# Substitutions in a nanobody directed at the ATP synthase epsilon chain

Target, the ATP synthase epsilon chain from Pseudomonadota: MRLRLTSLGEVLIDAEVKSVRAEDGSGAFGILPRHVDFLTALSVGVLTWHDTDNTAHHCAVRGGVLTVNDGDVAVATREGVVDDDLNHLESTVLASFRSRDEEEQKARLGGHQLGLRVAREILRYLNPGRGGLP

Starting nanobody, numbered sequentially like the target: QVKLEESGGGLVQAGGSLRLSCAASGRTFLIVLMGWFRQTPGKERELVAAIAIGSRRRHYADSVKGRFTISRDNAKSTVYLQMNSLKPEDTAVYYCAAFDVDLTDQYWGPGTQVTVSS

In silico complex, binder last:
């Protein structure tokens, strides 16, 4: 199973993996080989994958979209930080990401809230009958 | 940072066909969702069709299912709307829209007029 993660057009992760764990508005979820096609908006959180040696790796992500097509996982995010220290990611990096999102949300009025509703409606329509999308 | 331009609109008789194009330029690697919307004077814009970049799933409004097809050309950063069996009620300004990875930034084209005569 291939995992490819991009941030602002740059490839941060491109690896063969055994599993991927991520978070969306409905909570944490896992992807294994031969997973069905899937589409979701990621929350601020830590994406975890296991390589072919079963070693865990971590990347903090600031939002984005995760897709699964034919068992391969693609992630596009605004910002990703790869670090072996999960405690640093969860305690320091995620706090920084959430603070940045709050500042950007305060600076964005009216029109950005409408755009978010439209994008969420499109995601809902693209996955009818699934309750896992925000 | 992303610019959208629609083309392919015009005047067509009922039962005819048109193909709309939406060319994206700039930082197109940021885009994760694209869709077509339409608006008639005095009414709110409505979603016509949508696609997620890298997904095989498509969505269509009930009023256009079976008549309209959305598609994408990855090499050209272009999304198309094939409009068949057109009806006078399909007359509207058609807008292309795109949404980036944070789903809060949105980009809109200037719109293209579609007019379907009886």
């Amino acid at each position: 199973m291939r995992l490819r993660l991009t941030s602002l057009g740059e490839v941060l992760i491109d690896a063969e993996v055994k599993s991927v764990r991520a978070e969306d508005g409905s909570g944490a979820f896992g992807i294994l080989p031969r997973h069905v096609d899937f589409l979701t908006a990621l929350s601020v959180g830590v994406l975890t994958w296991h390589d072919t040696d079963n070693t865990a790796h971590h990347c903090a992500v600031r939002g984005g979209v995760l897709t699964v097509n034919d068992g391969d996982v693609a992630v596009a995010t605004r910002e990703g930080v790869v670090d072996d220290d999960l405690n640093h990611l969860e305690s320091t990096v995620l706090a920084s990401f959430r603070s940045r999102d709050e500042e950007e949300q305060k600076a964005r009025l009216g029109g950005h809230q409408l755009g978010l509703r439209v994008a969420r409606e499109i995601l809902r329509y693209l996955n009818p009958g699934r309750g896992g999308l925000p | 940072q992303v610019k959208l331009e629609e083309s392919g609109g015009g005047l067509v008789q009922a039962g005819g066909s048109l193909r709309l194009s939406c060319a994206a330029s700039g930082r197109t690697f940021l885009i994760v969702l694209m869709g077509w919307f339409r608006q008639t004077p005095g009414k709110e814009r409505e979603l016509v069709a949508a696609i997620a970049i890298g997904s095989r799933r498509r969505h269509y409004a009930d009023s256009v299912k079976g008549r309209f097809t959305i598609s994408r050309d990855n090499a050209k950063s272009t999304v198309y709307l094939q409009m068949n069996s057109l009806k006078p009620e399909d007359t509207a300004v058609y807008y292309c829209a795109a949404f980036d990875v944070d789903l809060t930034d949105q980009y809109w084209g200037p719109g293209t007029q579609v007019t379907v005569s009886s």

All structures and binding outcomes here are computed predictions, not measurements.

## Step 1: Ala52→Leu + Leu103→Val

With this pair in place, the binder is predicted to bind worse than the starting design, which remains the baseline. Originally, Ala52 in CDR2 rests on target Leu39, and Leu103 in CDR3 on target Val65 and Ala119. The variant has no reliable binding geometry, so crowding at 52 and lost reach at 103 are only possibilities.

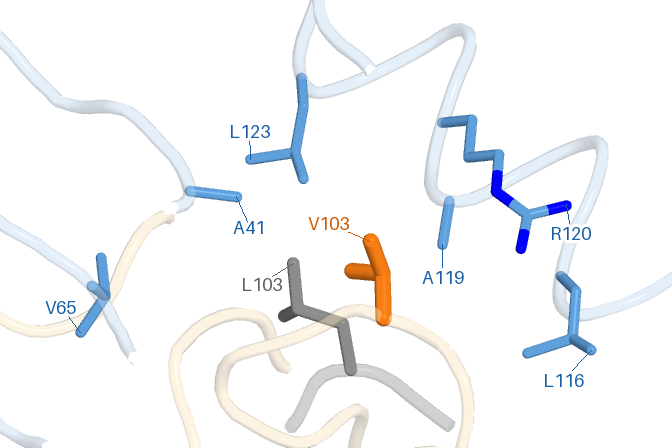
Leu103→Val near target Val65 and Ala119, with the old side chain gray, the new one orange and target residues blue. Each close-up shows one of several predicted models, with close polar atoms joined by dashes; the text follows the consensus of the predictions, so the two can differ.

## Step 2: Phe29→Gln + Ala50→Leu + Asp102→Glu + Gln106→Thr

This variant is expected to bind more weakly than the baseline and is dropped. The original residues all touch the target: Phe29 (CDR1) at Leu8 and Gly9, Ala50 at Ile122, Asp102 through salt bridges to Arg78 and Arg108, and Gln106 through a hydrogen bond to the Gly111 backbone. Their replacements cannot be placed with confidence or blamed individually.

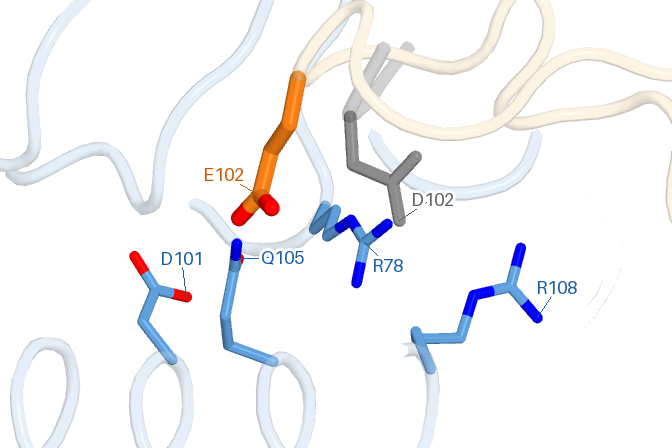
Asp102→Glu beside target Arg78 and Arg108.

## Step 3: Phe29→Met + Leu33→Ile + Ile51→Thr + Ala52→Met

For predicted binding, this set is harmful, and the baseline stands. Binder Leu33 originally lies against target Ala119, Ile122 and Leu123, while Ile51 only grazes target Leu126. The variant's placement is uncertain. Both designs enlarging Ala52 fare worse, which may indicate limited room near target Leu39, although neither isolates that change.

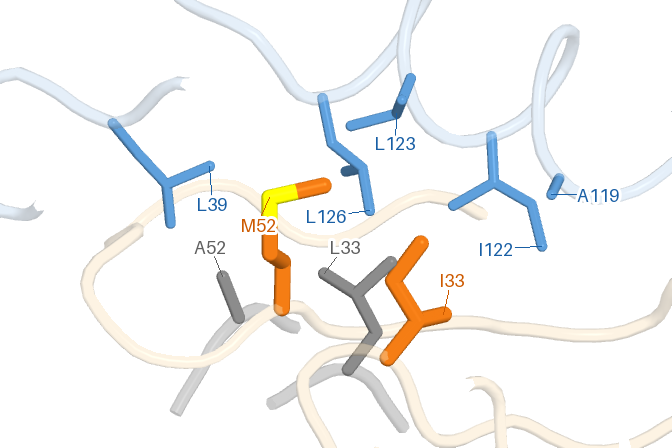
Leu33→Ile + Ala52→Met near target Leu39, Ala119 and Ile122.

## Step 4: Gly54→Phe + Arg57→Met

The computed outcome against the baseline is a gain, and both CDR2 substitutions are kept. Gly54 offered a backbone hydrogen bond to target Asn69; Phe54 instead covers the target's strand residues Val65, Thr67, Ala74, Val75 and Ala76. Met57 retains arginine's contact with target Leu126 and adds Asp37, Phe38 and Thr67.

The binder shifts, gaining a hydrogen bond from Ser55 to target Thr67 and shedding some CDR1 contacts. Burial of nonpolar surface probably outweighs those losses, though the two substitutions cannot be separated.

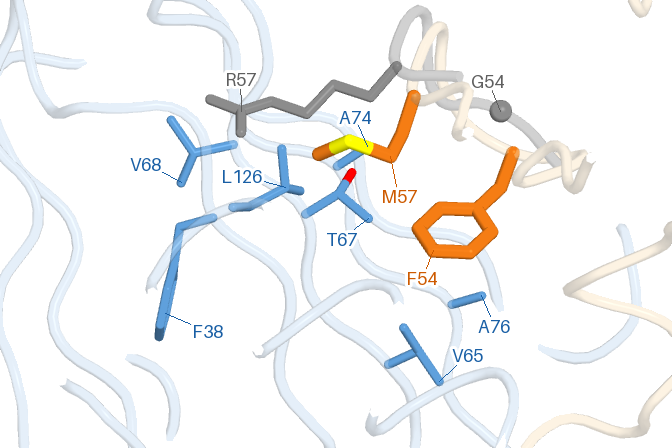
Gly54→Phe + Arg57→Met near target Val65, Thr67 and Leu126, with the old binder superposed on the new pose.

## Step 5: Val32→Pro + Asp100→Asn

With these substitutions, modelled binding is far worse, and neither is retained. In the baseline, Val32 touches target Ala76 and Asp100 forms a salt bridge with target Arg78. No dependable complex emerges for the variant. Proline could distort CDR1, and asparagine removes the charge that complements the arginine.

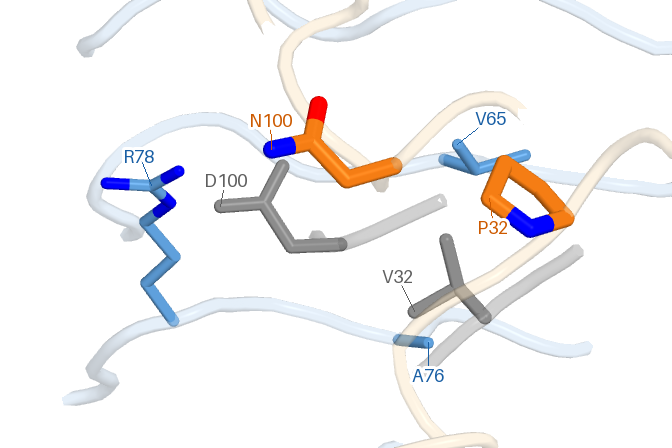
Val32→Pro + Asp100→Asn beside target Ala76 and Arg78.

## Step 6: Phe54→Asp + Asp105→Glu

This variant is predicted to bind far more weakly than the baseline and is discarded. Its geometry is unresolved. Glutamate preserves the charge that Asp105 presents to target Arg108, whereas aspartate at 54 replaces a ring with a carboxylate over a largely nonpolar patch, making it the likelier cause.

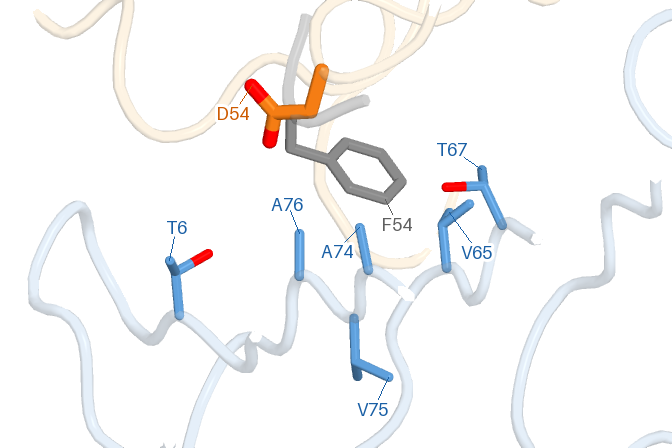
Phe54→Asp over target Val65, Thr67, Ala74 and Ala76.

## Step 7: Phe29→Asn + Asp105→Ser

For predicted binding, this pair makes little difference, and the baseline is unchanged. Asn29 keeps phenylalanine's contact with target Leu8 and adds hydrogen bonds to the Leu8 and Gly9 backbone; binder Leu30 also reaches Leu8. Ser105 forfeits the salt bridge to target Arg108. These effects may cancel.

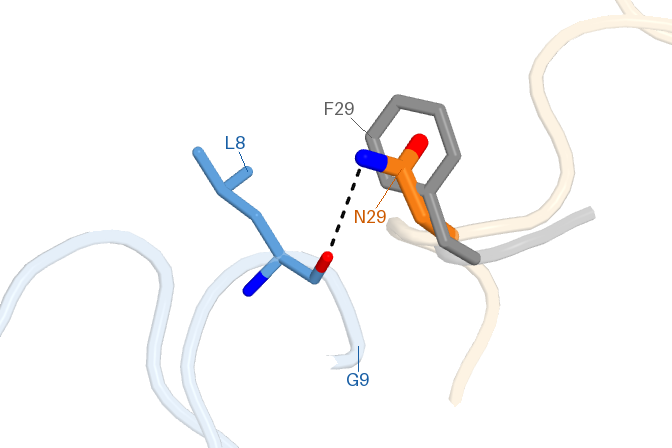
Phe29→Asn beside target Leu8 and Gly9.

## Step 8: Phe29→Leu + Asp105→Glu

Relative to the baseline, the modelled result is a gain, and the pair is carried forward. Leu29 only brushes the target loop, but binder Leu30 now rests on its Leu8. The longer Glu105 keeps the salt bridge to target Arg108 and also lies against that residue. Either substitution could be responsible, but glutamate's acceptance here further implicates Phe54→Asp in step 6.

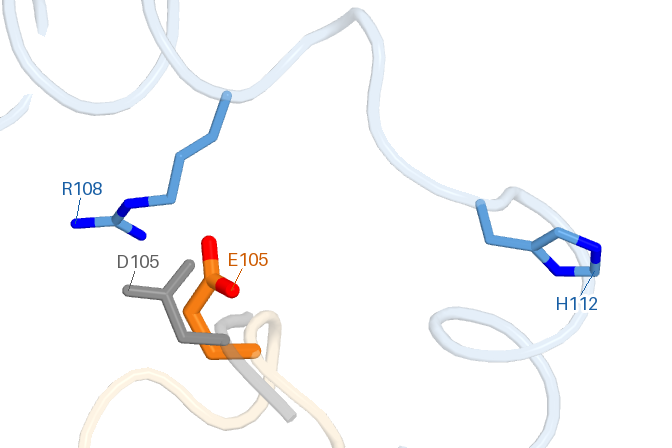
Asp105→Glu near target Arg108 and His112.

## Step 9: Met57→Trp

With Trp57 in place, the binder is expected to bind far better, and this design becomes the baseline. Methionine here touches target Asp37, Phe38, Leu39, Thr67 and Asn69. Tryptophan settles against Leu39, Thr67 and Leu126, with a backbone hydrogen bond to Asn69. Its broad, rigid ring probably fills the space between the target's strands and helix more effectively. The gain comes despite lost contacts from binder Phe37 to target Val118 and binder Asp102 to target Arg108.

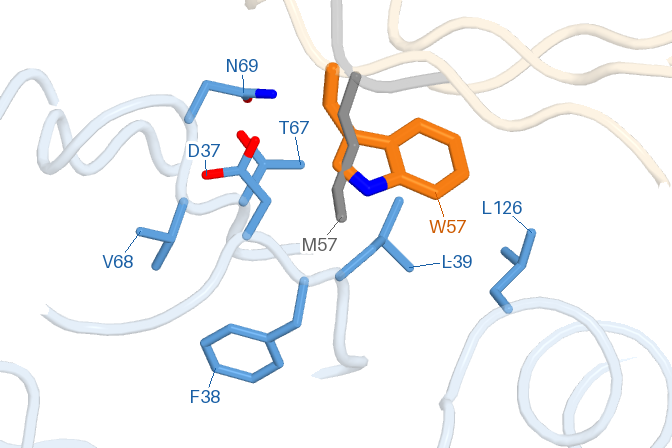
Met57→Trp among target Leu39, Thr67, Asn69 and Leu126.

## Step 10: Thr104→Arg + Gln106→Ala

This variant's predicted binding is on par with the baseline, so it is not adopted. Arg104 exchanges threonine's hydrogen bond to target Arg108 for a salt bridge with target Asp101 and contacts with His112 and Leu116. Ala106 gives up glutamine's contact with target Val118, possibly offsetting any benefit.

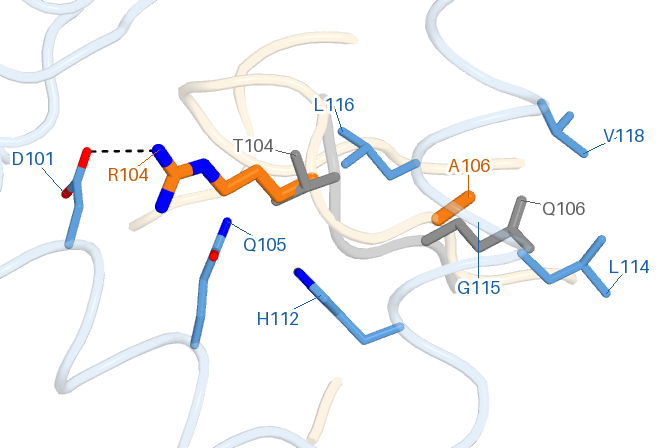
Thr104→Arg + Gln106→Ala near target Asp101, His112 and Val118.

## Step 11: Leu29→Gly + Phe54→Trp + Asp100→Ser + Val101→Tyr

For computed binding, this combination is very harmful and is set aside. Trp54 keeps target Ala74, Val75 and Ala76 but loses Val65 and Thr67. Ser100 surrenders salt bridges to target Arg78 and Arg108, and Gly29 leaves the interface. Tyr101 adds contacts with target Leu8, and binder Glu105 pairs with Arg78, apparently without compensating.

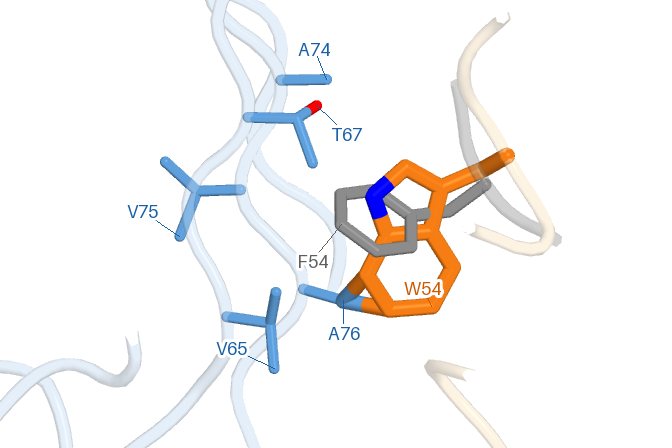
Phe54→Trp over target Val65, Thr67 and Ala74 to Ala76.

## Step 12: Ile53→Leu + Arg56→Gly + Thr104→Arg + Gln106→Ala

The predicted outcome against the baseline is a gain, and all four substitutions are kept. Arg104 again pairs with target Asp101, although it lies near the like-charged Arg108, and Ala106 makes no lasting contact. That pair was neutral in step 10, so the difference points to the CDR2 changes, alone or in concert with it.

Neither residue at 53 engages the target steadily, and Gly56 nearly abandons arginine's contact with target Asn69. Glycine's flexibility may help seat Trp57, which gains target Phe38.

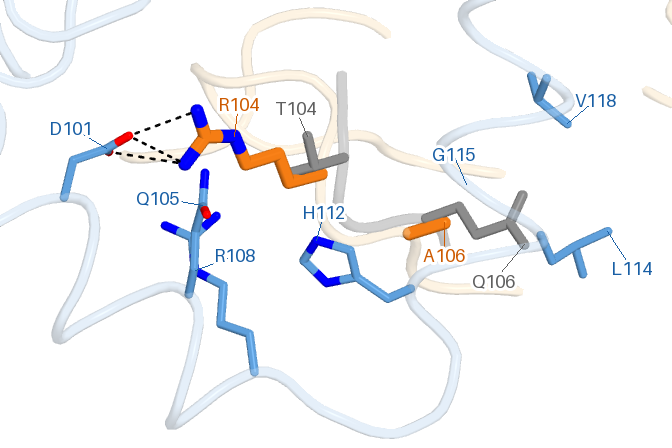
Thr104→Arg + Gln106→Ala near target Asp101, Gln105 and Arg108.

## Step 13: Ser55→Asn

With Asn55 in place, modelled binding is far worse, so serine stays. Asparagine preserves the hydrogen bond to target Thr67 and adds a contact with target Ala74. The contacts do not explain the loss; the larger side chain may strain the loop between Phe54 and Trp57.

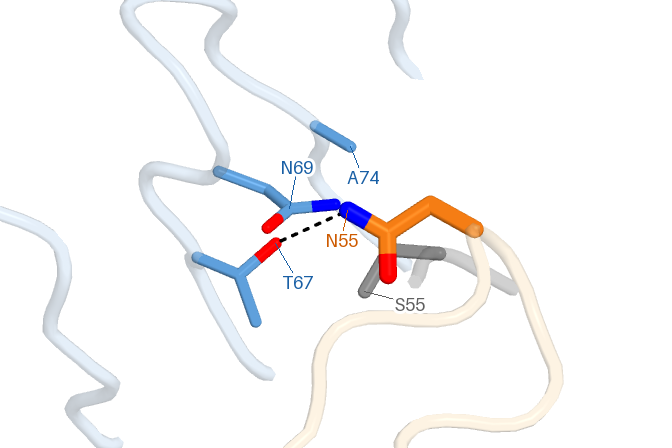
Ser55→Asn near target Thr67, Asn69 and Ala74.

## Step 14: Ala50→Phe + Leu103→Arg

This variant is expected to bind more weakly than the baseline and is dropped. Phe50 reaches target Ile122, which alanine no longer touches. Arg103, however, trades leucine's nonpolar contacts with target Val65 and Ala119 for a backbone hydrogen bond to Arg108, and binder Asp100 loses its salt bridge to target Arg78. Added positive charge plausibly suits this arginine-bearing region poorly.

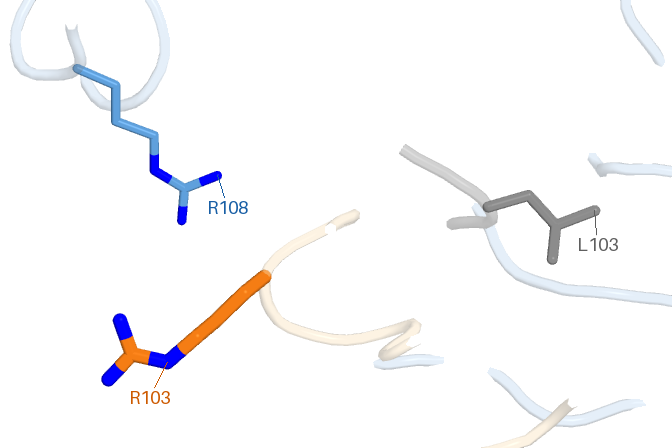
Leu103→Arg beside target Arg108, with the old binder superposed on the new pose.

## Step 15: Leu33→Gln + Phe54→Arg + Phe99→Leu + Val101→Ala

For predicted binding, these substitutions are very harmful, and none is kept. They remove or shrink nonpolar side chains touching the target: Leu33 at Leu39, Phe54 at the Val65 patch, Phe99 at Val118, and Val101 at Ala76, Thr77 and Arg78. With no credible geometry for the variant, their individual effects remain unknown.

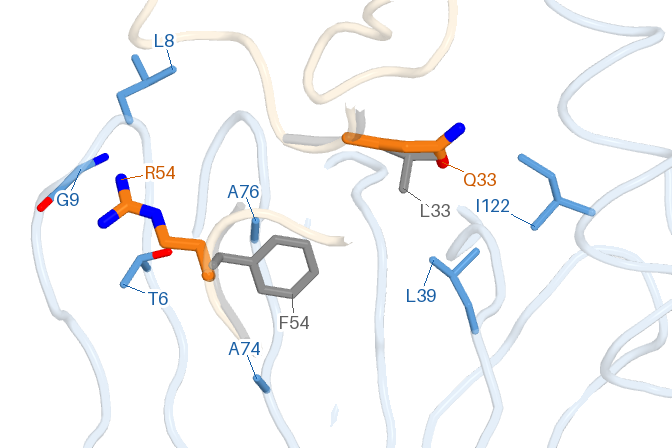
Phe54→Arg + Leu33→Gln near target Leu39, Ala74 and Ala76, with the variant superposed on the earlier design's pose.

## The resulting design and the target's preferences

The best design comes from step 12 and includes the substitutions of steps 4, 8 and 9. Its interface is confidently modelled, and it is predicted to bind far better than the starting nanobody.

Final sequence: QVKLEESGGGLVQAGGSLRLSCAASGRTLLIVLMGWFRQTPGKERELVAAIALFSGWRHYADSVKGRFTISRDNAKSTVYLQMNSLKPEDTAVYYCAAFDVDLREAYWGPGTQVTVSS

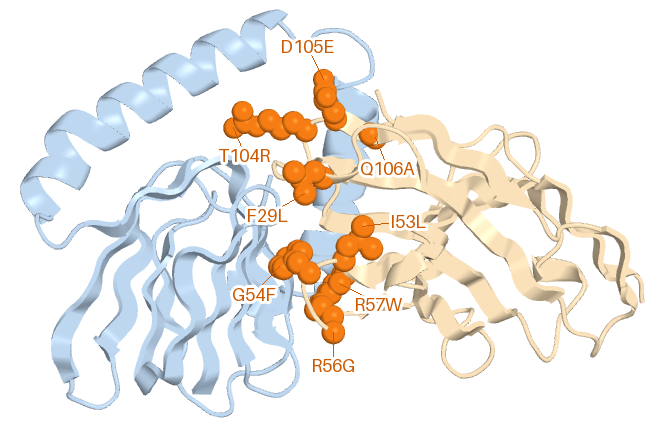
The final complex, with the target pale blue, the binder pale orange and side chains differing from the start as orange spheres.

The predictions favor two aromatic anchors in CDR2: Phe54 on the target's strand surface around Val65 and Ala76, and Trp57 against target Phe38, Leu39, Thr67 and Leu126. Between them, they favor a small Ser55 hydrogen-bonded to target Thr67. The evidence is clearest at 55 and 57, where substitutions were made alone.

In CDR3, the favored designs keep nonpolar Phe99, Val101 and Leu103 against target Val118, Ala76 and Val65 respectively, with acidic residues at 100, 102 and 105 facing target Arg78 and Arg108. Binder positions 29, 104 and 106 appear more tolerant.

The predictions argue against asparagine at 55 and, less certainly because other substitutions accompanied them, against charge or extra bulk at 54, neutralizing Asp100, and shortening or charging Leu103.